Interviewer: What surface of the target does this binder cover?

Designer: A helical face of an ANTAR domain-containing protein from unclassified Caudoviricetes, where arginines and acidic side chains mix with leucines and an isoleucine. The binder is an antibody Fv. All the structures here are model-generated, and the binding effects are predicted from them, not measured.

Interviewer: The target sequence is: MGGPVSQVLPASHDKGASRMTDTLTTELRAKAELDEICKRLDSAGLLVAEIRGHLLVGNIEAAMAVARKADLDLTRALSGVIRIISELDQHNGR

The starting binder is: VH: EVQLVESGGGLVQPGGSLRLSCAASEFTISDYDMSWVRQAPGKGLEWVSVITPNGLGYYADSVKGRFTISRDSSKNTLYLQMNSLRAEDTAVYYCARGGDYFQLDYWGQGTLVTVSS VL: DIQMTQPPSPLFASVGDRVTITCRASQSVIARVAWYQQKPGKAPKLLIYKANILQSGVPSRFSGSGSETEFTLTISSLQPDDFATYYCQQLLKDPYTFGQGTKVEIK

In silico complex, binder last:
Amino acid sequence: MGGPVSQVLPASHDKGASRMTDTLTTELRAKAELDEICKRLDSAGLLVAEIRGHLLVGNIEAAMAVARKADLDLTRALSGVIRIISELDQHNGR
Amino acid sequence: EVQLVESGGGLVQPGGSLRLSCAASEFTISDYDMSWVRQAPGKGLEWVSVITPNGLGYYADSVKGRFTISRDSSKNTLYLQMNSLRAEDTAVYYCARGGDYFQLDYWGQGTLVTVSS
Amino acid sequence: DIQMTQPPSPLFASVGDRVTITCRASQSVIARVAWYQQKPGKAPKLLIYKANILQSGVPSRFSGSGSETEFTLTISSLQPDDFATYYCQQLLKDPYTFGQGTKVEIK
Repeated sequence: MGGPVSQVLPASHDKGASRMTDTLTTELRAKAELDEICKRLDSAGLLVAEIRGHLLVGNIEAAMAVARKADLDLTRALSGVIRIISELDQHNGR
Repeated sequence: EVQLVESGGGLVQPGGSLRLSCAASEFTISDYDMSWVRQAPGKGLEWVSVITPNGLGYYADSVKGRFTISRDSSKNTLYLQMNSLRAEDTAVYYCARGGDYFQLDYWGQGTLVTVSS
Repeated sequence: DIQMTQPPSPLFASVGDRVTITCRASQSVIARVAWYQQKPGKAPKLLIYKANILQSGVPSRFSGSGSETEFTLTISSLQPDDFATYYCQQLLKDPYTFGQGTKVEIK
């Protein structure tokens, strides 16, 4: 359903300006949230790779400690995605 | 030891405004999720708002559009600006610090907000 | 919004009793649940997070369980200091809703 971005020009100057401001605020918030998500996922990826190294040398305690750090990053990333979904749903107004 | 001290509560008329403050010590406020939770007299806890380390605020539907969470890192202080106050906003307001999994690990003593004519 | 439901209050108990307080989420919260204790006139105190991790400084008689929608807080042997109101909170999705509370009262 790749319909075009709205082709309708604002019927009201005030109403159009309000709608544009809402969209821009939503996009700016989403960008900040996505940046944090990407940061967390990049960190988790590195930590997961480190787990492999510790397991190869049999250091179970270090592997577990690193896994717990990855768990934290993934938890925070998930929260961010849930927030983006909720905000986009509200913006669409359905 | 971590401490959170709320202030700014009081009596206000419906439609009025009030700004709550929460002064933090022994940690840097901008490093943590910081939350407001309220409790109406004789009632349970109600989550109100959170501000994340990157400065984004999130709100309960009941206060969205009327309340604004913010912070001032130079004063290590959290704020809640409350506008268009209603009788149902009457509560003790707590500030609280979020741990790694968003759990509220430290709480202030609370400040009472009463909205009545 | 995710609803958190605690059974009707109060729950009557005696010192030494094993007390179990339940909390039900309206959808899976993947163990993102915290438990708080609150006494009259005081701020809540964190007891448990991630459903079963004991907060530092909390006595070991407190424990938590659950992973999807059904969660419990257990006090293995109730002490006089444990008469209070207990709240669960889901921390998966804002608004981070609380249960309505379960007051533990002396029998």

Numbering runs sequentially along each chain. Residues marked heavy or light are the binder's. The first candidate is heavy Thr52→Asn, in CDR-H2, where threonine grazes the target's Arg83. How do you rate it?

Designer: Harmful to predicted binding, most likely. Asparagine brushes the target's Glu33 as well as Arg83, but these faint contacts don't explain the loss. The starting design remains the running best.

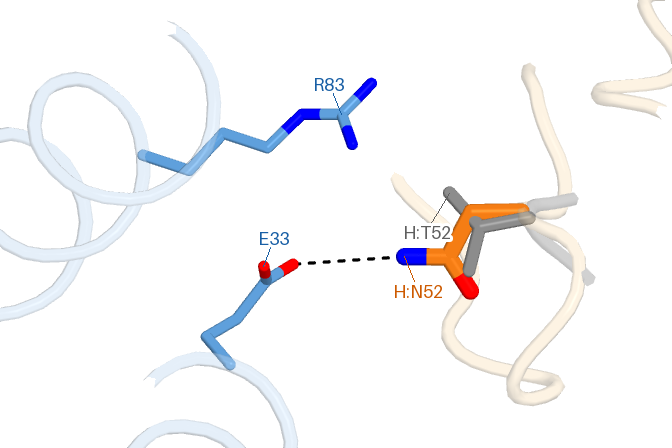
Heavy Thr52→Asn near the target's Glu33 and Arg83, with the old side chain gray, the new one orange and target residues blue. Only one of the repeated predictions is pictured each time, with dashes for its possible hydrogen bonds; some don't hold up in repeat predictions, and the text doesn't count them.

Interviewer: Light Ile30→Leu/Ala31→Ser changes CDR-L1. The isoleucine just reaches the target's Leu78, and the alanine makes no lasting contact. Is this an upgrade?

Designer: Yes, a predicted upgrade, and the new running best. Leucine still only skims Leu78 and serine has no regular partner, so the contacts offer no reason, and neither replacement can take the credit alone.

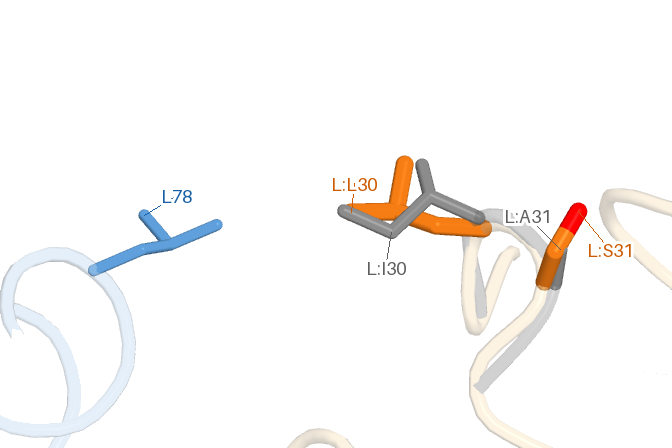
Light Ile30→Leu/Ala31→Ser with the target's Leu78.

Interviewer: Heavy Gly57, in CDR-H2, hydrogen-bonds through its backbone to the target's Arg29. Where does heavy Gly57→Glu stand against the running best?

Designer: Behind it in the prediction. The backbone bond survives, and light Arg32 gains a hydrogen bond to the target's Ser79, but the glutamate forms no salt bridge with Arg29. Glycine can adopt backbone angles that strain other residues, and this loop may need that freedom.

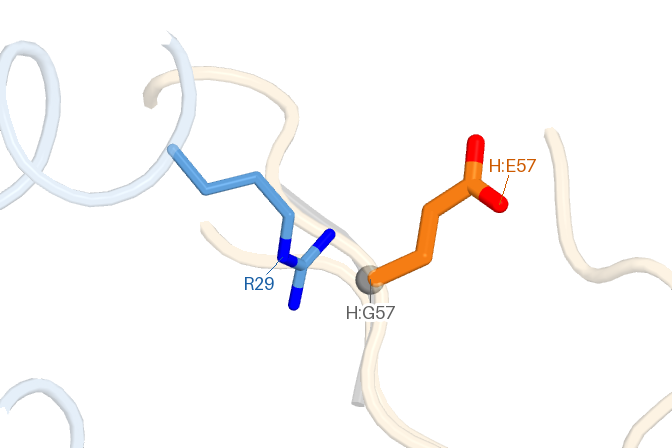
Heavy Gly57→Glu beside the target's Arg29.

Interviewer: Heavy Gly57→Glu/Phe102→Gln alters that same glycine, along with a CDR-H3 ring lying against the target's Arg76 and Ser79. What is your rating?

Designer: Very harmful, most likely, and no reliable bound arrangement emerges from the prediction. Since the glutamate alone costs less, losing the ring probably adds to the damage, though the glutamine isn't tried by itself.

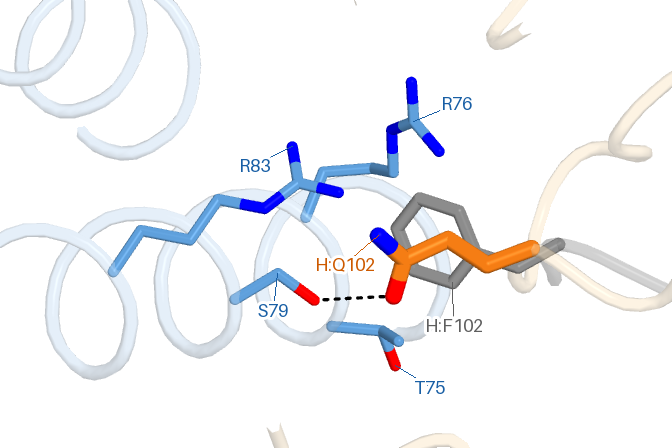
Heavy Phe102→Gln with the target's Thr75, Arg76, Ser79 and Arg83.

Interviewer: In the running best, heavy Leu56 of CDR-H2 rests against the target's Arg29 and Glu33. Is heavy Leu56→Ile an upgrade?

Designer: No, a predicted downgrade. Isoleucine keeps Glu33 but leans on the target's Ala32 in place of Arg29. It branches closer to the backbone, so it may fit less well despite being similarly hydrophobic.

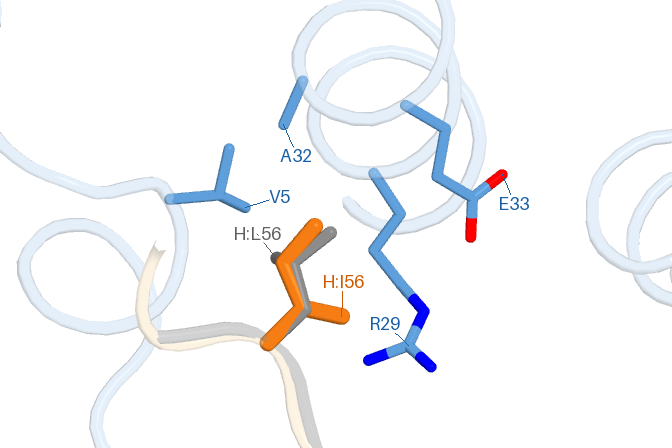
Heavy Leu56→Ile with the target's Val5, Arg29, Ala32 and Glu33, the old binder laid onto the new pose.

Interviewer: Where does heavy Phe102→Trp place, changing the ring that covers the target's Arg76 and Ser79?

Designer: It is modelled behind the running best. Tryptophan keeps both contacts and extends to the target's Thr75, so lost contact isn't the explanation. Together with the glutamine result, this suggests a site suited to a ring of phenylalanine's size.

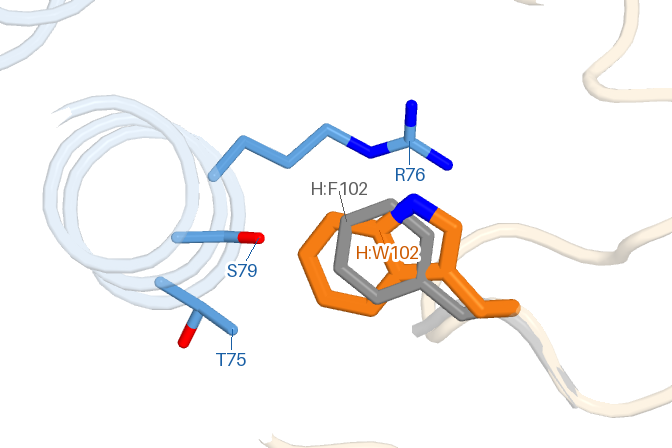
Heavy Phe102→Trp against the target's Thr75, Arg76 and Ser79.

Interviewer: Rate heavy Leu56→Glu, again at the leucine touching the target's Arg29 and Glu33.

Designer: Strongly harmful to predicted binding. Glutamate lies along Arg29 and forms a salt bridge with it, but gives up the Glu33 contact. An exposed ion pair competes with water, and this one brings negative charge near Glu33. Leucine's shape and nonpolar surface appear to be worth more.

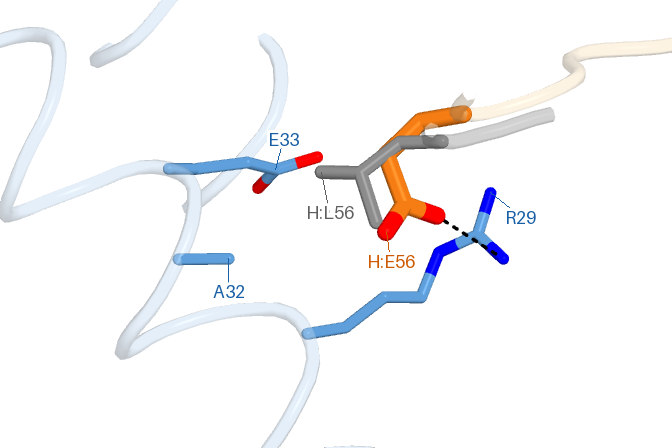
Heavy Leu56→Glu among the target's Arg29, Ala32 and Glu33.

Interviewer: Is heavy Gly57→Ile an upgrade on the glycine whose backbone bonds to the target's Arg29?

Designer: No, a large predicted downgrade, with no trustworthy docking to inspect. Both a charged and a hydrophobic side chain lose here, which points to backbone geometry or lack of room. Isoleucine's branching would plausibly aggravate either problem.

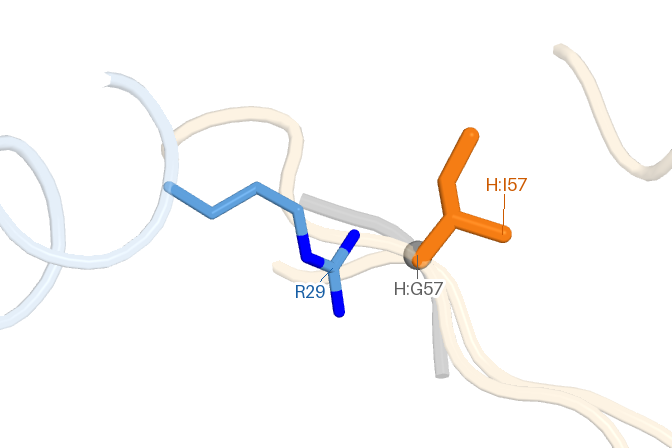
Heavy Gly57→Ile near the target's Arg29.

Interviewer: Light Arg32, in CDR-L1, presses against the target's Thr75 in the running best. Where does light Arg32→Asn stand?

Designer: Ahead in predicted binding, so it is carried forward. Asparagine only brushes Thr75, while light Lys50 in CDR-L2 gains a hydrogen bond to that threonine. The shorter, neutral side chain may leave the lysine room and relieve repulsion between positive charges.

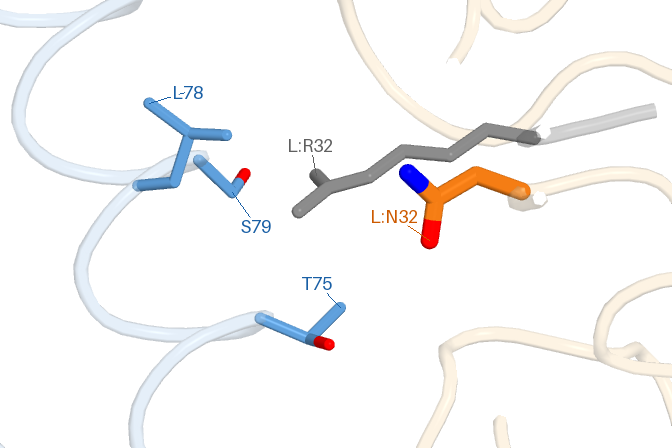
Light Arg32→Asn with the target's Thr75, Leu78 and Ser79.

Interviewer: Heavy Tyr101, in CDR-H3, hydrogen-bonds to the target's Asp71 and nestles against Asp71, Leu72 and Thr75. How does heavy Tyr101→Gln rate?

Designer: Harmful, going by the prediction. Glutamine reaches those residues only faintly and loses the hydrogen bond. Tyrosine offers a broad, rigid face with a hydroxyl at its tip, a combination that a flexible amide probably cannot match.

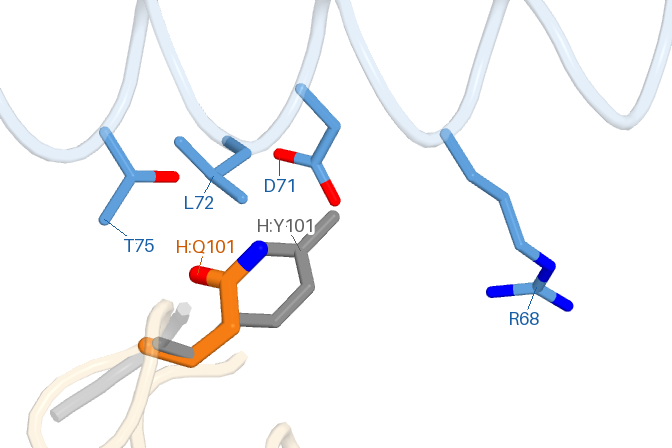
Heavy Tyr101→Gln with the target's Arg68, Asp71, Leu72 and Thr75.

Interviewer: Heavy Tyr101→Thr/light Leu30→Ile replaces that tyrosine and restores the original residue where leucine skims the target's Leu78. An upgrade?

Designer: No, a steep predicted downgrade. Isoleucine still grazes Leu78, and threonine contacts Leu72 and Thr75 but misses Asp71. The binder shifts, so heavy Gly99 and Asp100 lose their backbone bonds to the target's Arg76, and Asp100 leaves Leu72. Instead, heavy Asp100 forms a salt bridge with the target's Arg40, heavy Phe102 meets Arg83, and light Lys50 leans on Thr75. Losing the tyrosine plausibly unseats CDR-H3, but the two replacements' effects can't be separated.

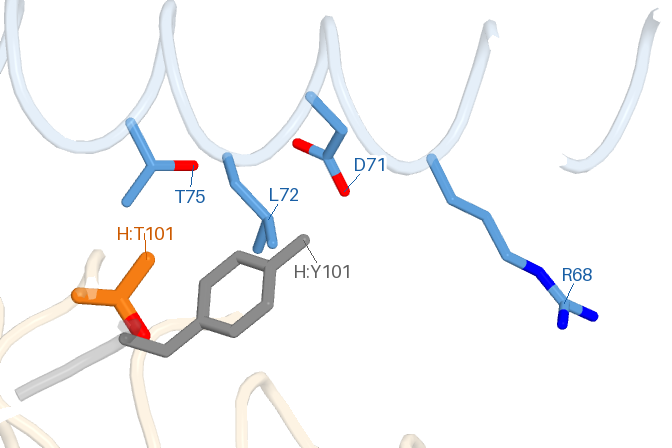
Heavy Tyr101→Thr with the target's Arg68, Asp71, Leu72 and Thr75.

Interviewer: Where does light Leu30→Met stand, given leucine's glancing contact with the target's Leu78?

Designer: About level in the prediction, so leucine stays. Methionine settles more fully against Leu78, but light Lys50 loses its salt bridge to the target's Asp71. The two effects may cancel.

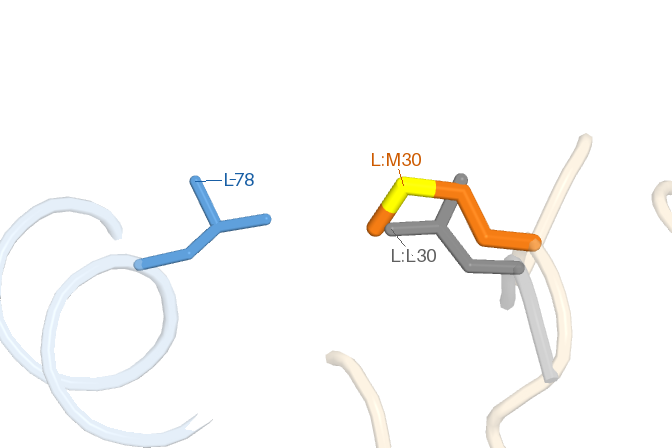
Light Leu30→Met beside the target's Leu78.

Interviewer: Heavy Tyr58, in CDR-H2, hydrogen-bonds to the target's Glu33 and lies against Arg83. Rate heavy Tyr58→Gly.

Designer: Most likely harmful to modelled binding. Glycine holds no lasting contact and the binder moves, breaking the heavy Gly57 bond to Arg29 and the light Asp94 salt bridge to Arg83. The tyrosine seems to brace its neighbours' interactions as well as making its own.

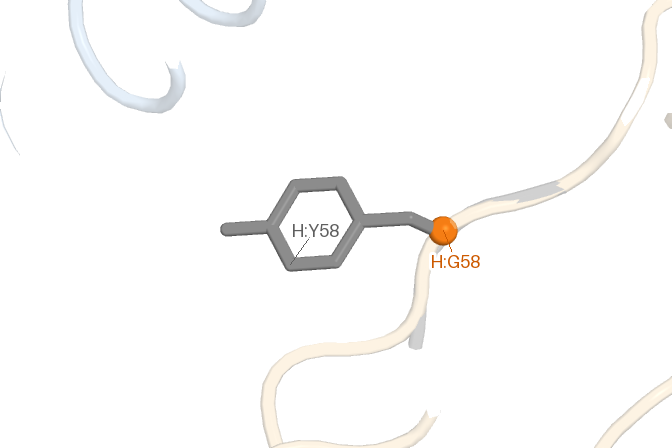
Heavy Tyr58→Gly, the old binder laid onto the new pose, with no target residue close enough to draw.

Interviewer: Heavy Ile29, in CDR-H1, has no regular contact with the target. Is heavy Ile29→Val an upgrade?

Designer: More of a sidegrade, as predicted, and it isn't kept. Valine also stays clear of the target, and trimming one carbon probably disturbs the loop little.

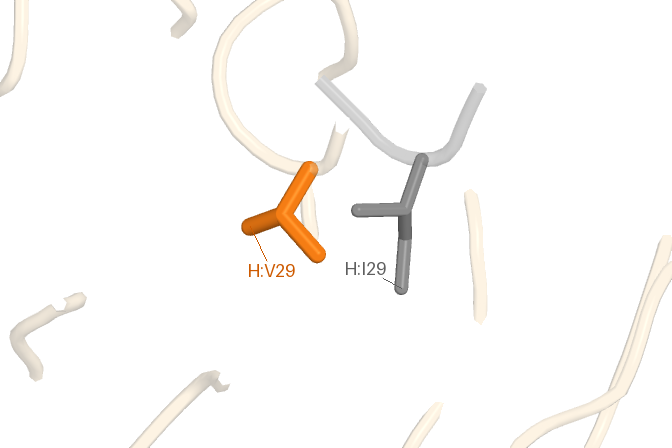
Heavy Ile29→Val, with no target residue close enough to draw.

Interviewer: Light Tyr96, in CDR-L3, hydrogen-bonds to the target's Arg83. Where does light Tyr96→His stand?

Designer: It is predicted to be ahead, and becomes the running best. Histidine loses that bond and only grazes Arg83, while heavy Tyr101 gains a hydrogen bond to the backbone of the target's Arg68. The smaller ring may let the binder settle differently, though that link is uncertain.

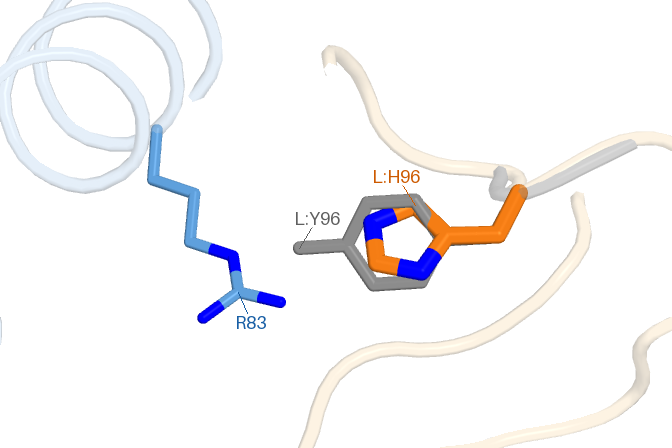
Light Tyr96→His near the target's Arg83, the old binder laid onto the new pose.

Interviewer: Rate heavy Asp105→Glu, at a CDR-H3 position with no consistent target contact.

Designer: Most likely neutral for predicted binding, so aspartate remains. Glutamate preserves the charge and finds no target partner either, which probably leaves the interface much as it is.

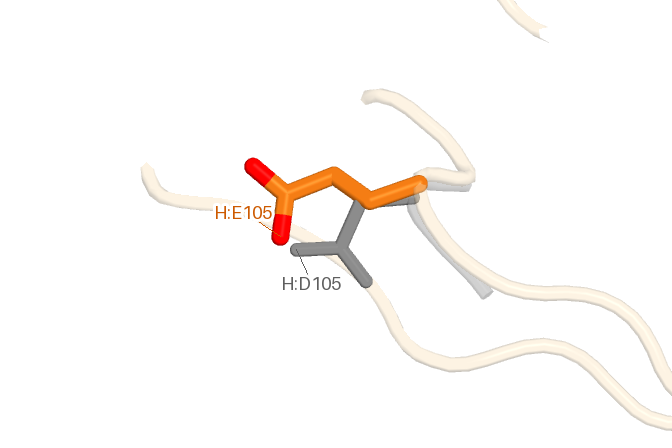
Heavy Asp105→Glu, with no target residue near enough to show.

Interviewer: With light His96 in place, is heavy Ile29→Val an upgrade? The isoleucine still sits clear of the target.

Designer: No, another predicted sidegrade, and isoleucine stays. Valine again makes no lasting contact, so this small change seems tolerated in both backgrounds.

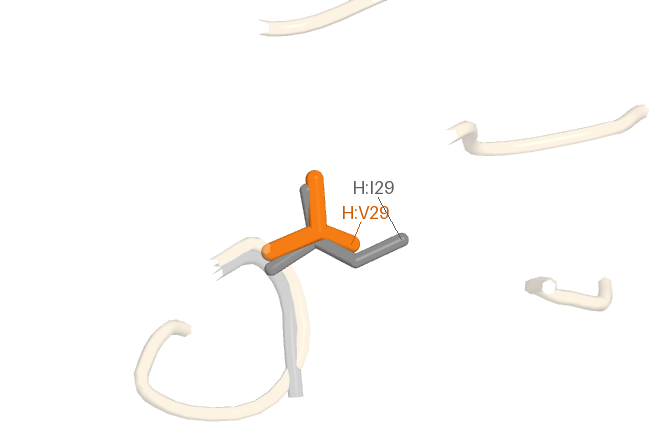
Heavy Ile29→Val in the light His96 background, with no target residue near enough to show.

Interviewer: Which design is best overall?

Designer: The one carrying light Ile30→Leu/Ala31→Ser/Arg32→Asn/Tyr96→His, with the heavy chain unchanged. Its predicted binding is far better than the start's, and its interface is modelled with confidence. Its sequence is: VH: EVQLVESGGGLVQPGGSLRLSCAASEFTISDYDMSWVRQAPGKGLEWVSVITPNGLGYYADSVKGRFTISRDSSKNTLYLQMNSLRAEDTAVYYCARGGDYFQLDYWGQGTLVTVSS VL: DIQMTQPPSPLFASVGDRVTITCRASQSVLSNVAWYQQKPGKAPKLLIYKANILQSGVPSRFSGSGSETEFTLTISSLQPDDFATYYCQQLLKDPHTFGQGTKVEIK

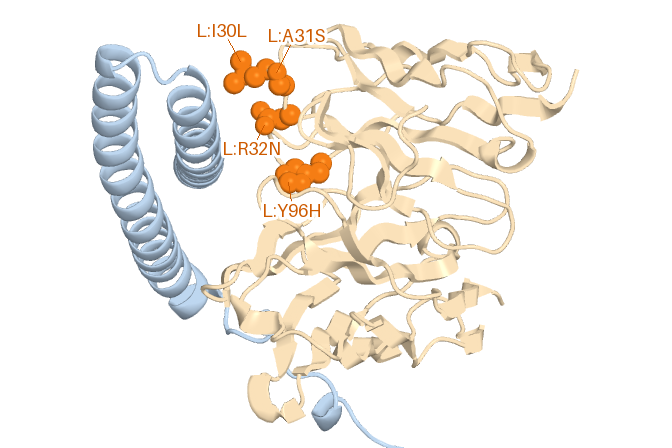
The whole final complex, with the target pale blue, the binder pale orange and side chains that differ from the start as orange spheres.

Interviewer: What does this target want from a binder?

Designer: The predictions favor keeping the heavy chain's close fit. That means leucine at heavy 56 against the target's Arg29, Ala32 and Glu33, glycine at heavy 57, and tyrosine at heavy 58 spanning Glu33 and Arg83. In CDR-H3 they favor tyrosine at heavy 101, bonding to the target's Asp71 and Arg68 backbone while covering Leu72 and Thr75, and phenylalanine at heavy 102 over Arg76 and Ser79.

Several other modelled contacts are never varied directly. The target's Arg76 is held by a salt bridge from heavy Asp33 and by the backbones of heavy Gly99 and Asp100. Light Lys50 pairs with the target's Asp71, light Asp94 pairs with Arg83, and light Leu92 and Lys93 cover Ile82.

The predicted gains come from light-chain positions that end up with little direct contact: leucine at 30 together with serine at 31, and the smaller asparagine at 32 and histidine at 96. The predictions disfavor asparagine at heavy 52, branching near the backbone or negative charge at heavy 56, side chains at heavy 57, removing the heavy-chain rings at 58, 101 and 102, and enlarging the one at 102. On this surface, a new salt bridge or wider contact seems to count for less than preserving the fit around it.